Fitting a nanobody to a helical face of CtsR

A surface that mixes oily and charged side chains asks two things of a binder: cover the hydrophobic parts closely, and leave nearby charges with water or a partner. The target here, the CtsR N-terminal helix-turn-helix domain-containing protein from Bacillota, offers such a surface, with helical leucines and aromatic rings among lysines and glutamates. All structures and binding changes described here are computed predictions, not experimental observations.

Target sequence: MPNLTDYIEEYLKKLLALSSKKFIEIRRRELAGKFDCVPSQINYVLERRFSPERGYLVESRRGGGGCIRIYRIKPEITGSWREALHVHREEGFEPLKVRQLLQRMADEKIISRREYSLLAVVIHDEPYRLSGIEKSYYRKLQRILFNQALEELLKASY

Starting nanobody: QVQLVESGGGLVQAGASLRLSCAASGSIFTDRLGVMGWYRQAPGKQRELVAAIFLGDGDTNYADSVKGRFTISRDRAKNMVYLQMNSLKPEDTAVYYCNFLSARRRGIPDSWGQGTQVTVSS

Structure prediction before any mutation:
């Protein structure tokens, strides 16, 4: 029997499927009001059902009290690519493995060579090492920057 | 539940135009995430999306088969949604339905109209 999380997920997927922009923009409170639930339930749905592994990207929008956007990842990014990208979100970040992944994405035309070159700068250790930040801390920063840059490239909206 | 009534269907020659109207019984334009859609169903075929409009920002989406020929629009003052159908083809022959998609608790179905027949002769 479907629960509230399933109904919210189904509704958001319907909206996203109908959007010509390939994203939807919502306020958490507005959505919570429609389903008669609290905004924390909306956060739970977004975290569990709209993850990159499931083919979605969720971001908060500047200046909107609880405003979010939900994007589809580009259709050419298949389950095998989504699973490969998962490594930097759930496991230790390894720049050499990430560079190899990016090279394969560029070879398969999922990203351009220019996009590859820009992302390669983010995963290069030199700028971070020069900042004087200890490796354990700059590895975290490097991971965060890479994830955000990659998410921007993977959005289906254009 | 909002009630929807379609009108404007009929029999026309290929190349002609028709304008379908969808009247809603309650205020639909206060729903920023509400979506009005036109769907069609030809005999023996599944119902398919023709056009949709987001009531908050006016974003529109069209099936590939109607792009450039059909235009969905809205009139907030009259609580109406329209489908302007130009350059009609025999393949456009179907029953056209209006739909209002809004978030709702379990057990409350989407609002659908009863449909209006469009027939395009060659």
């Amino acid at each position: 029997m479907p629960n509230l999380t399933d109904y919210i997920e189904e509704y958001l997927k319907k909206l996203l499927a109908l959007s010509s922009k390939k994203f939807i923009e919502i306020r958490r409170r507005e959505l919570a009001g429609k389903f008669d639930c609290v905004p924390s339930q909306i956060n739970y749905v977004l975290e569990r059902r709209f993850s990159p592994e499931r083919g979605y990207l969720v971001e908060s929008r500047r200046g909107g009290g609880g405003c979010i956007r939900i994007y589809r990842i580009k259709p050419e990014i298949t389950g095998s690519w989504r699973e490969a990208l998962h490594v930097h979100r759930e496991e230790g970040f390894e720049p050499l493995k990430v560079r190899q992944l990016l090279q394969r994405m560029a070879d398969e035309k999922i990203i351009s060579r220019r996009e590859y070159s820009l992302l390669a700068v983010v995963i290069h250790d030199e700028p971070y090492r020069l900042s004087g930040i200890e490796k354990s801390y700059y590895r975290k920063l490097q991971r965060i920057l890479f994830n955000q840059a990659l998410e921007e490239l993977l959005k289906a909206s254009y | 539940q909002v009630q929807l009534v379609e009108s404007g269907g009929g029999l026309v020659q290929a190349g002609a135009s028709l304008r379908l109207s969808c009247a809603a019984s309650g205020s639909i334009f206060t729903d920023r995430l509400g979506v009005m859609g036109w769907y069609r169903q030809a005999p023996g075929k599944q119902r398919e999306l023709v056009a949709a409009i987001f009531l908050g920002d006016g974003d529109t989406n069209y099936a590939d088969s109607v792009k450039g020929r059909f235009t969905i629009s809205r009139d907030r003052a009259k609580n109406m949604v329209y489908l302007q159908m130009n350059s009609l083809k025999p393949e456009d022959t179907a029953v056209y339905y209006c739909n209002f998609l809004s978030a709702r608790r379990r057990g409350i179905p989407d609002s659908w109209g009863q449909g209006t027949q469009v027939t395009v002769s060659s």

Numbering runs sequentially along each chain rather than following an antibody scheme. Initially, the binder's CDR1 loop meets the target's Tyr11, Glu30 and Lys34, and CDR2 covers the target's Leu15, Leu18 and Ser19 to Lys21. CDR3 lies against the target's Tyr11, Lys14 and Lys34 to Asp36. Each round applies swaps to the best design so far and is judged against it.

In round 1, introducing p.Asp59Ser/p.Asn61Thr/p.Arg104Leu lowers predicted affinity. In CDR2, Asp59 was hydrogen-bonded to the target's Ser20 and Asn61 to the backbone of its Leu18, while CDR3's Arg104 only grazed its Phe35. Shorter polar side chains may not reach those partners, but the variant has no reliable pose to confirm this.

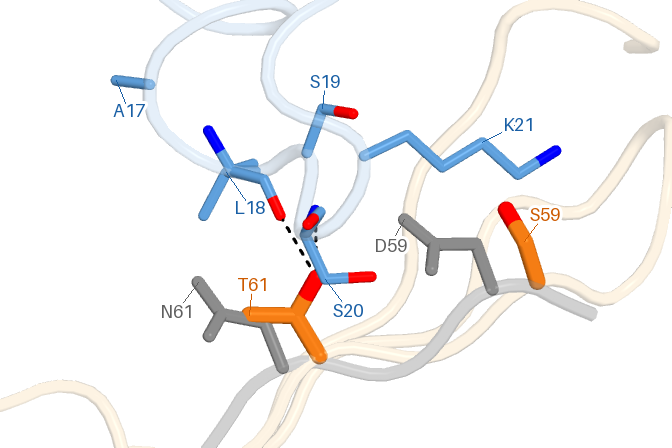
The p.Asp59Ser/p.Asn61Thr swaps near target Leu18 and Ser20, with old side chains gray, new ones orange and target residues blue. Only one of the repeated predictions is pictured each time, with dashes for its possible hydrogen bonds; some don't hold up in repeat predictions, and the text doesn't count them.

In round 2, p.Arg32Ile/p.Leu101Ile/p.Ala103Glu sharply reduces predicted affinity. Arg32 rested on the target's Glu30, Leu101 on its Tyr11 and Lys14, and Ala103 among its Tyr11, Lys34 and Phe35. The new arrangement is uncertain, though a larger, charged side chain plausibly fits poorly against those rings.

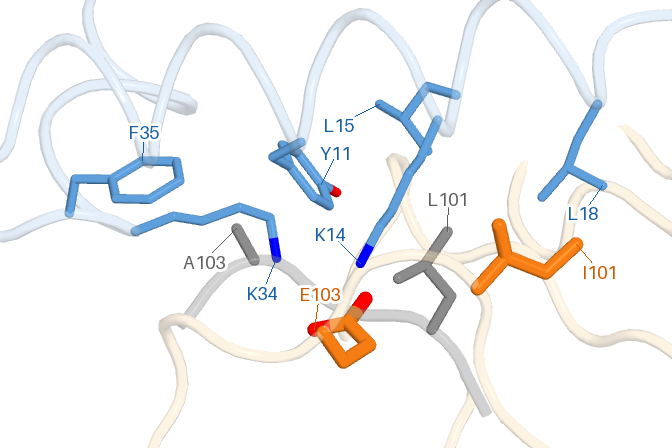
The p.Leu101Ile/p.Ala103Glu swaps, overlaid on the earlier pose, near target Tyr11, Lys14 and Phe35.

For round 3's p.Ser102Lys/p.Arg106Leu, modelled binding deteriorates. CDR3 position 102 remains peripheral, while Leu106 settles against the target's Tyr7, which arginine only brushed. The binder's Arg104 gains a salt bridge to the target's Glu10 but also approaches its Lys14, and that repulsion may offset the gains.

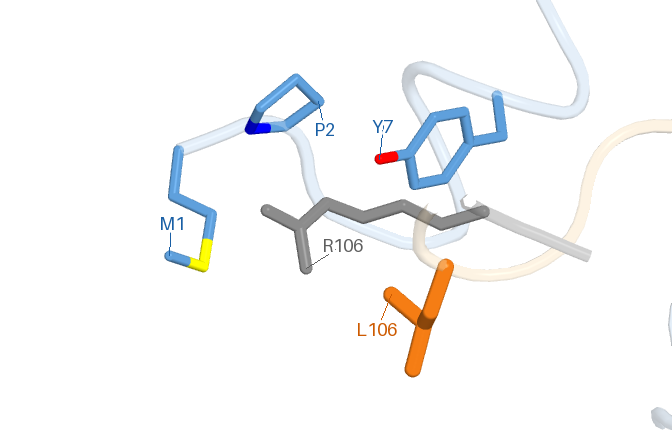
The p.Arg106Leu swap near target Met1, Pro2 and Tyr7.

Round 4's p.Phe54Val/p.Ala103Ile looks, by prediction, like a far worse binder. Phe54 in CDR2 covered the target's Leu15, Leu18 and Ser19. Valine offers less surface there, while isoleucine adds bulk where alanine already met the target's rings. With no dependable pose, either could be responsible.

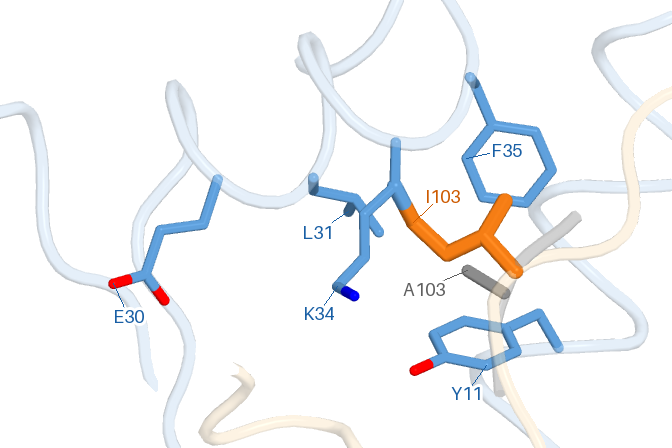
The p.Ala103Ile swap near target Tyr11, Lys34 and Phe35.

Modelled with the target, round 5's p.Ser102Arg/p.Arg104Ala is seemingly a stronger binder, and both swaps are carried forward. Neither CDR3 position makes more than glancing contact before or after, but the binder's Ile108 now rests on the target's Glu10. The loop may be settling differently, although the contacts explain little.

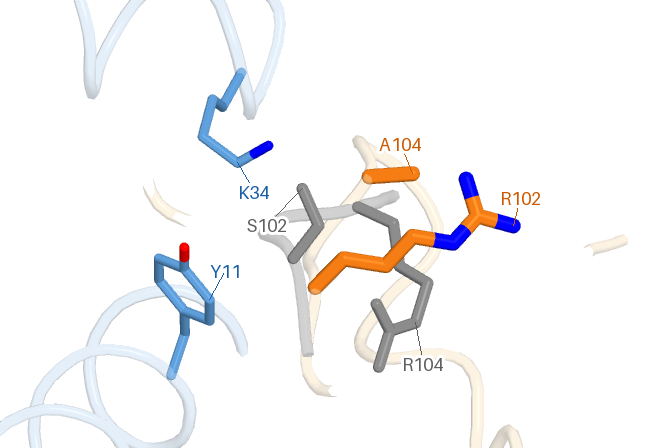
The p.Ser102Arg/p.Arg104Ala swaps near target Tyr11 and Lys34.

In round 6, introducing p.Leu101Tyr/p.Arg105Pro greatly lowers predicted affinity. In the best design so far, Leu101 leans on the target's Lys14 and Arg105 on its Asp36. The swaps add a ring and restrict the CDR3 backbone, but without a trustworthy pose the loss is unexplained.

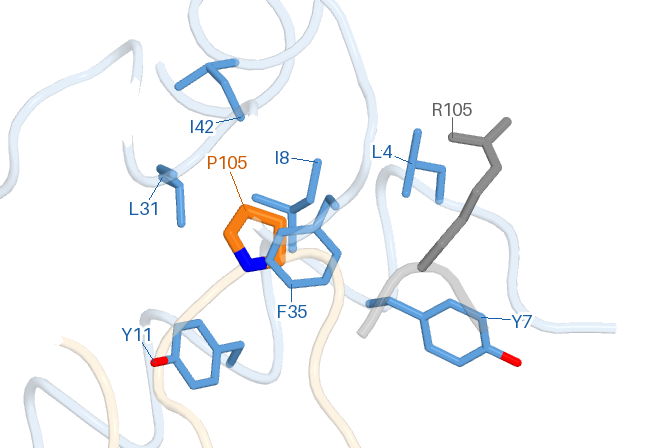
The p.Arg105Pro swap, overlaid on the earlier pose, near target Tyr7, Tyr11 and Phe35.

In round 7, p.Phe54Thr/p.Ala103Phe steeply reduces computed affinity, and no convincing pose emerges. Threonine is a small, polar cover for the target's Leu15 and Leu18, while phenylalanine may crowd its Tyr11 and Phe35. As in round 4, the two effects cannot be separated.

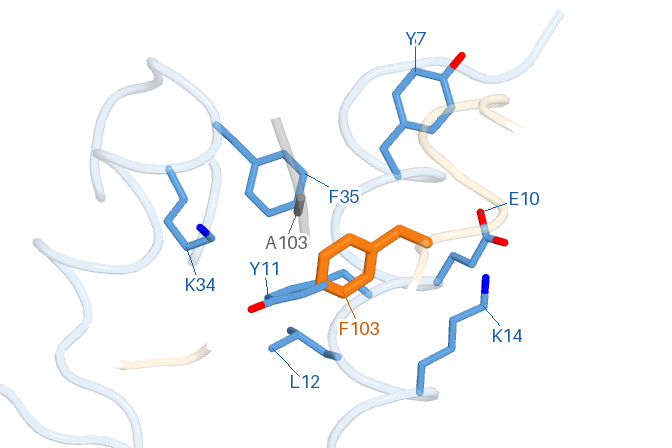
The p.Ala103Phe swap, overlaid on the earlier pose, near target Tyr11 and Phe35.

For round 8's p.Thr60Glu/p.Leu101Tyr/p.Pro109Ile, predicted binding improves, and all three swaps stay. Tyr101 spans the target's Tyr11 and Lys14, where leucine met only Lys14. A flat ring suits both an aromatic neighbour and lysine's hydrocarbon stem. In CDR2, Glu60 loses threonine's backbone hydrogen bond to the target's Ser20, and position 109 still makes no lasting contact. The binder's Leu33 and Ile108 also reach the target's Leu31 and Tyr7, respectively. Broader packing may explain the gain, but no single swap can claim it.

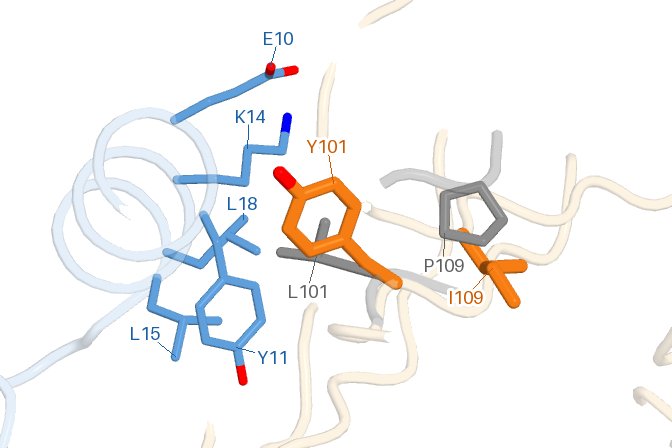
The p.Leu101Tyr/p.Pro109Ile swaps, with target Glu10, Tyr11 and Lys14.

Round 9's p.Phe54Leu/p.Tyr101Trp/p.Ala104Glu looks like a worse binder in the model. Leu54 keeps phenylalanine's partners, Glu104 stays peripheral, and Trp101 extends onto the target's Leu15 and Leu18. However, the binder's Val35 loses that same Leu18, its Leu33 leaves the target's Glu30, and its Arg105 loses a backbone hydrogen bond to the target's Lys34. The larger ring may gain contact at its neighbours' expense.

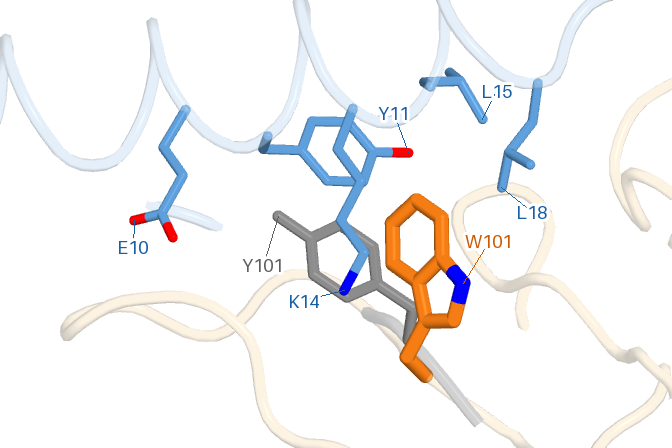
The p.Tyr101Trp swap near target Tyr11, Lys14, Leu15 and Leu18.

Modelled in complex, round 10's p.Tyr101Asn/p.Arg106Phe is seemingly a much weaker binder, with no settled pose. Asparagine is probably too small and polar to replace a ring on the target's Tyr11 and Lys14. The other swap may matter too, since Arg106 lay against the target's Leu4 and bonded backbone to backbone with its Phe35.

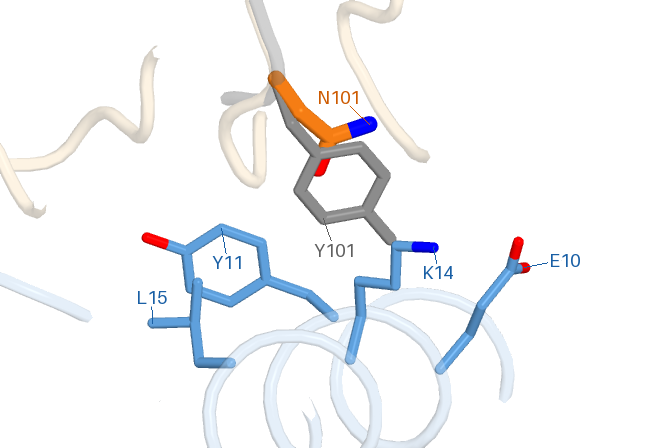
The p.Tyr101Asn swap, overlaid on the earlier pose, near target Tyr11 and Lys14.

In round 11, introducing p.Leu33Pro/p.Ala103Val drastically lowers predicted affinity. CDR1's Leu33 nestled against the target's Glu30, Leu31 and Lys34, with a backbone hydrogen bond to its Tyr11. Proline lacks a backbone NH and leucine's reach, while valine enlarges position 103. Both are plausible costs, but the pose is unresolved.

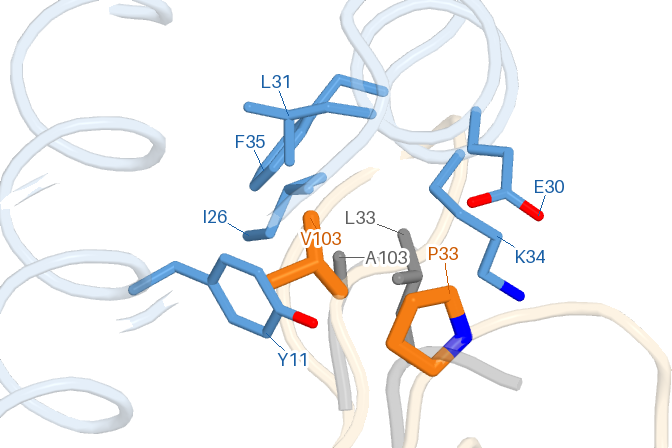
The p.Leu33Pro/p.Ala103Val swaps, overlaid on the earlier pose, near target Tyr11, Leu31 and Phe35.

In round 12, p.Tyr101Phe/p.Ala103Leu greatly reduces modelled affinity. Both positions keep their partners, and Leu103 even adds a backbone hydrogen bond to the target's Lys34. Yet the binder's Arg105 loses its own bond to that residue, and its Ile108 leaves the target's Tyr7. Extra bulk at 103 may displace CDR3, though the missing tyrosine hydroxyl could also count.

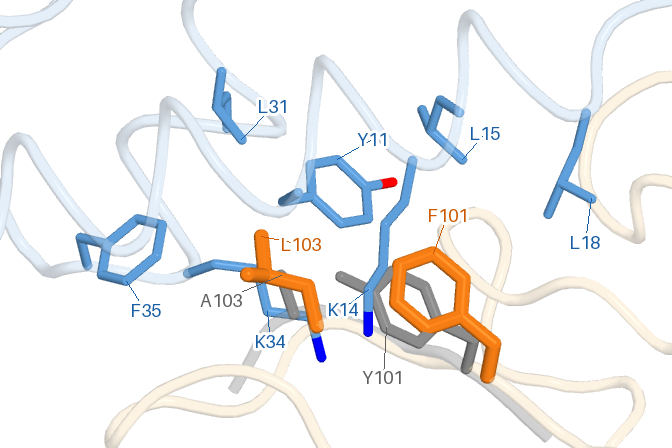
The p.Tyr101Phe/p.Ala103Leu swaps near target Tyr11, Lys14, Lys34 and Phe35.

For round 13's p.Asp59His/p.Tyr101Val, predicted binding deteriorates badly. His59 trades aspartate's hydrogen bonds with the target's Ser20 for bonding to its Ser19, and removes a negative charge beside its Lys21. Val101 keeps the target's Tyr11 but no longer covers its Lys14. A new salt bridge from the binder's Asp110 to that lysine apparently cannot compensate.

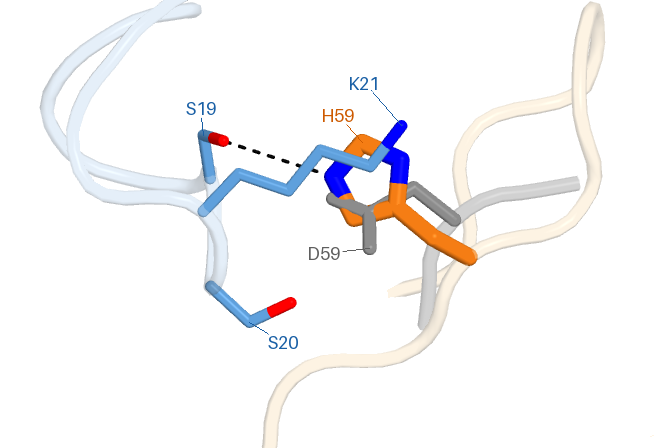
The p.Asp59His swap near target Ser19, Ser20 and Lys21.

Round 14's p.Asp31Val/p.Tyr101Ile/p.Arg106Lys looks like a far worse binder by prediction. Val31 in CDR1 forfeits aspartate's salt bridge to the target's Lys34, and Lys106 only skims its Leu4 and Phe35, losing the backbone bond. Ile101 retains tyrosine's partners, so the damage may lie more with those lost polar links.

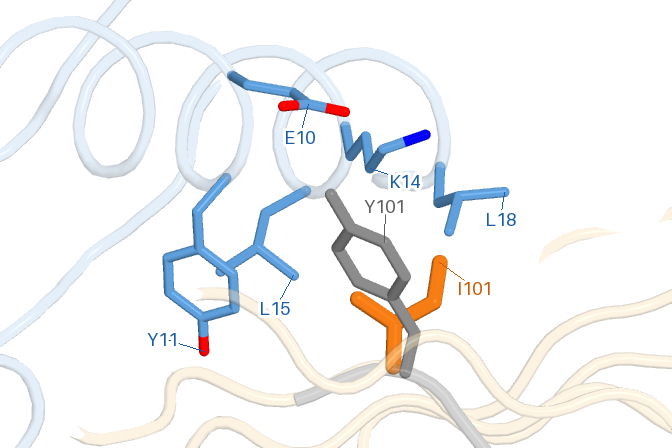
The p.Tyr101Ile swap near target Tyr11 and Lys14.

Modelled with the target, round 15's p.Tyr101Arg/p.Ile108Phe is seemingly a much weaker binder and has no reliable pose. Arginine would put positive charge beside the target's Lys14. Phenylalanine may be too bulky where CDR3's Ile108 fitted against the target's Tyr7, Glu10 and Tyr11.

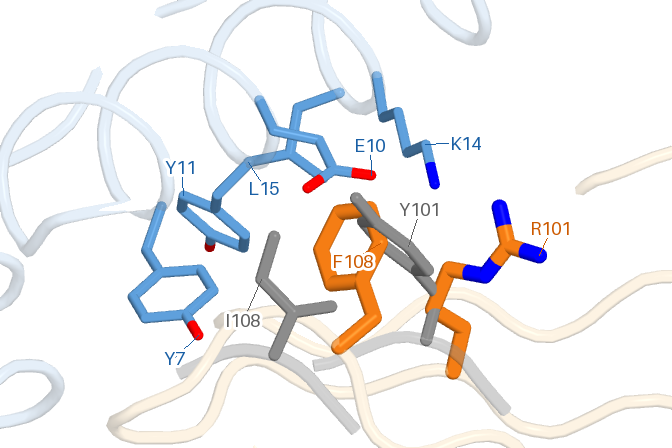
The p.Tyr101Arg/p.Ile108Phe swaps near target Tyr7, Glu10, Tyr11 and Lys14.

In round 16, introducing p.Arg102Ala/p.Arg105Pro raises predicted affinity, and both swaps are kept. Position 102 still only grazes the target's Tyr11. Pro105 stays against the target's Asp36, giving up arginine's salt bridge to it and the backbone bond to its Lys34, while the binder's Val35 and Tyr101 now reach the target's Leu15. Proline may steady the loop in this setting. Tyr101 and Pro105 fared poorly together in round 6, so their value appears to depend on the surrounding sequence.

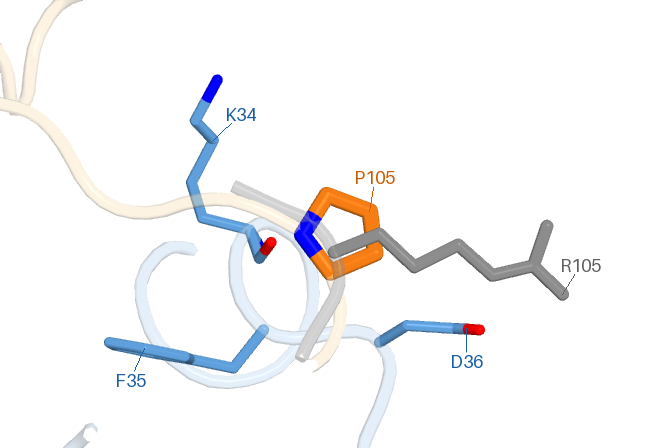
The p.Arg105Pro swap near target Lys34, Phe35 and Asp36.

In round 17, p.Tyr101Trp/p.Ala104Val reduces predicted affinity. Trp101 gains the target's Glu10 but loses its Leu15, while position 104 remains marginal. In CDR2, Asp59 leaves the target's Lys21, and Glu60 loses a backbone bond to its Ser20 that the best design so far had regained. Again, tryptophan may disturb the wider fit.

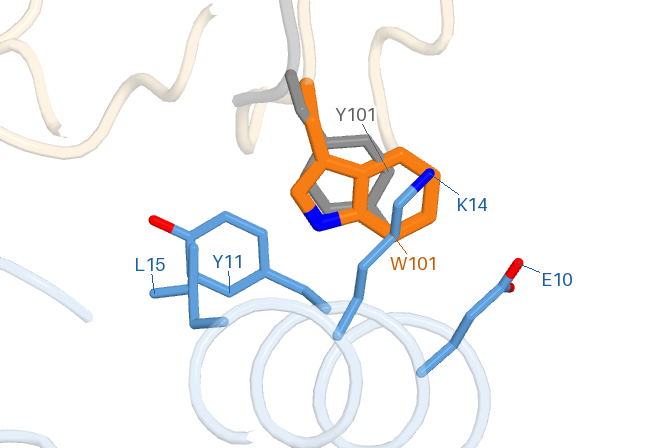
The p.Tyr101Trp swap near target Glu10, Tyr11, Lys14 and Leu15.

The best design overall comes from round 16 and carries p.Thr60Glu/p.Leu101Tyr/p.Ser102Ala/p.Arg104Ala/p.Arg105Pro/p.Pro109Ile. It is predicted to bind far better than the start, with a confidently modelled interface.

Final nanobody: QVQLVESGGGLVQAGASLRLSCAASGSIFTDRLGVMGWYRQAPGKQRELVAAIFLGDGDENYADSVKGRFTISRDRAKNMVYLQMNSLKPEDTAVYYCNFYAAAPRGIIDSWGQGTQVTVSS

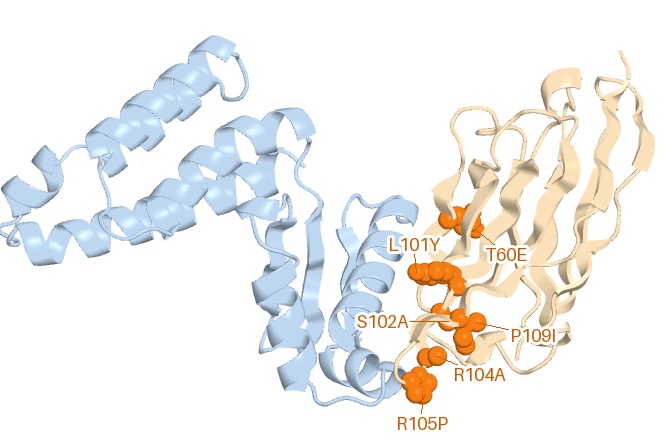
The whole final complex, with the target pale blue, the binder pale orange and side chains that differ from the start as orange spheres.

The predictions favor continuous hydrophobic cover of this target's helices. On the binder, that means Leu33 against the target's Ile26 and Leu31, with Val35, Leu49 and Phe54 around its Leu18. It also means Tyr101 across the target's Tyr11, Lys14 and Leu15, and Ile108 along its Tyr7, Glu10 and Tyr11. Binder position 103 appears to need a small side chain, as every variant with something larger than alanine is predicted to bind far worse.

Around this core, the predictions favor polar partners: the binder's Asp31 and Asp57 for the target's Lys34 and Lys21, and its Asp59 and Asn61 for the target's Ser20 and Leu18 backbone. In CDR3, the favored design has alanine at peripheral positions 102 and 104, proline at 105, and Arg106 bonding to the backbone of the target's Phe35.

Since every swap comes with others, these preferences are inferences. They argue against enlarging binder position 103, shrinking 54, replacing the tyrosine at 101, putting proline at 33, or placing positive charge beside the target's Lys14.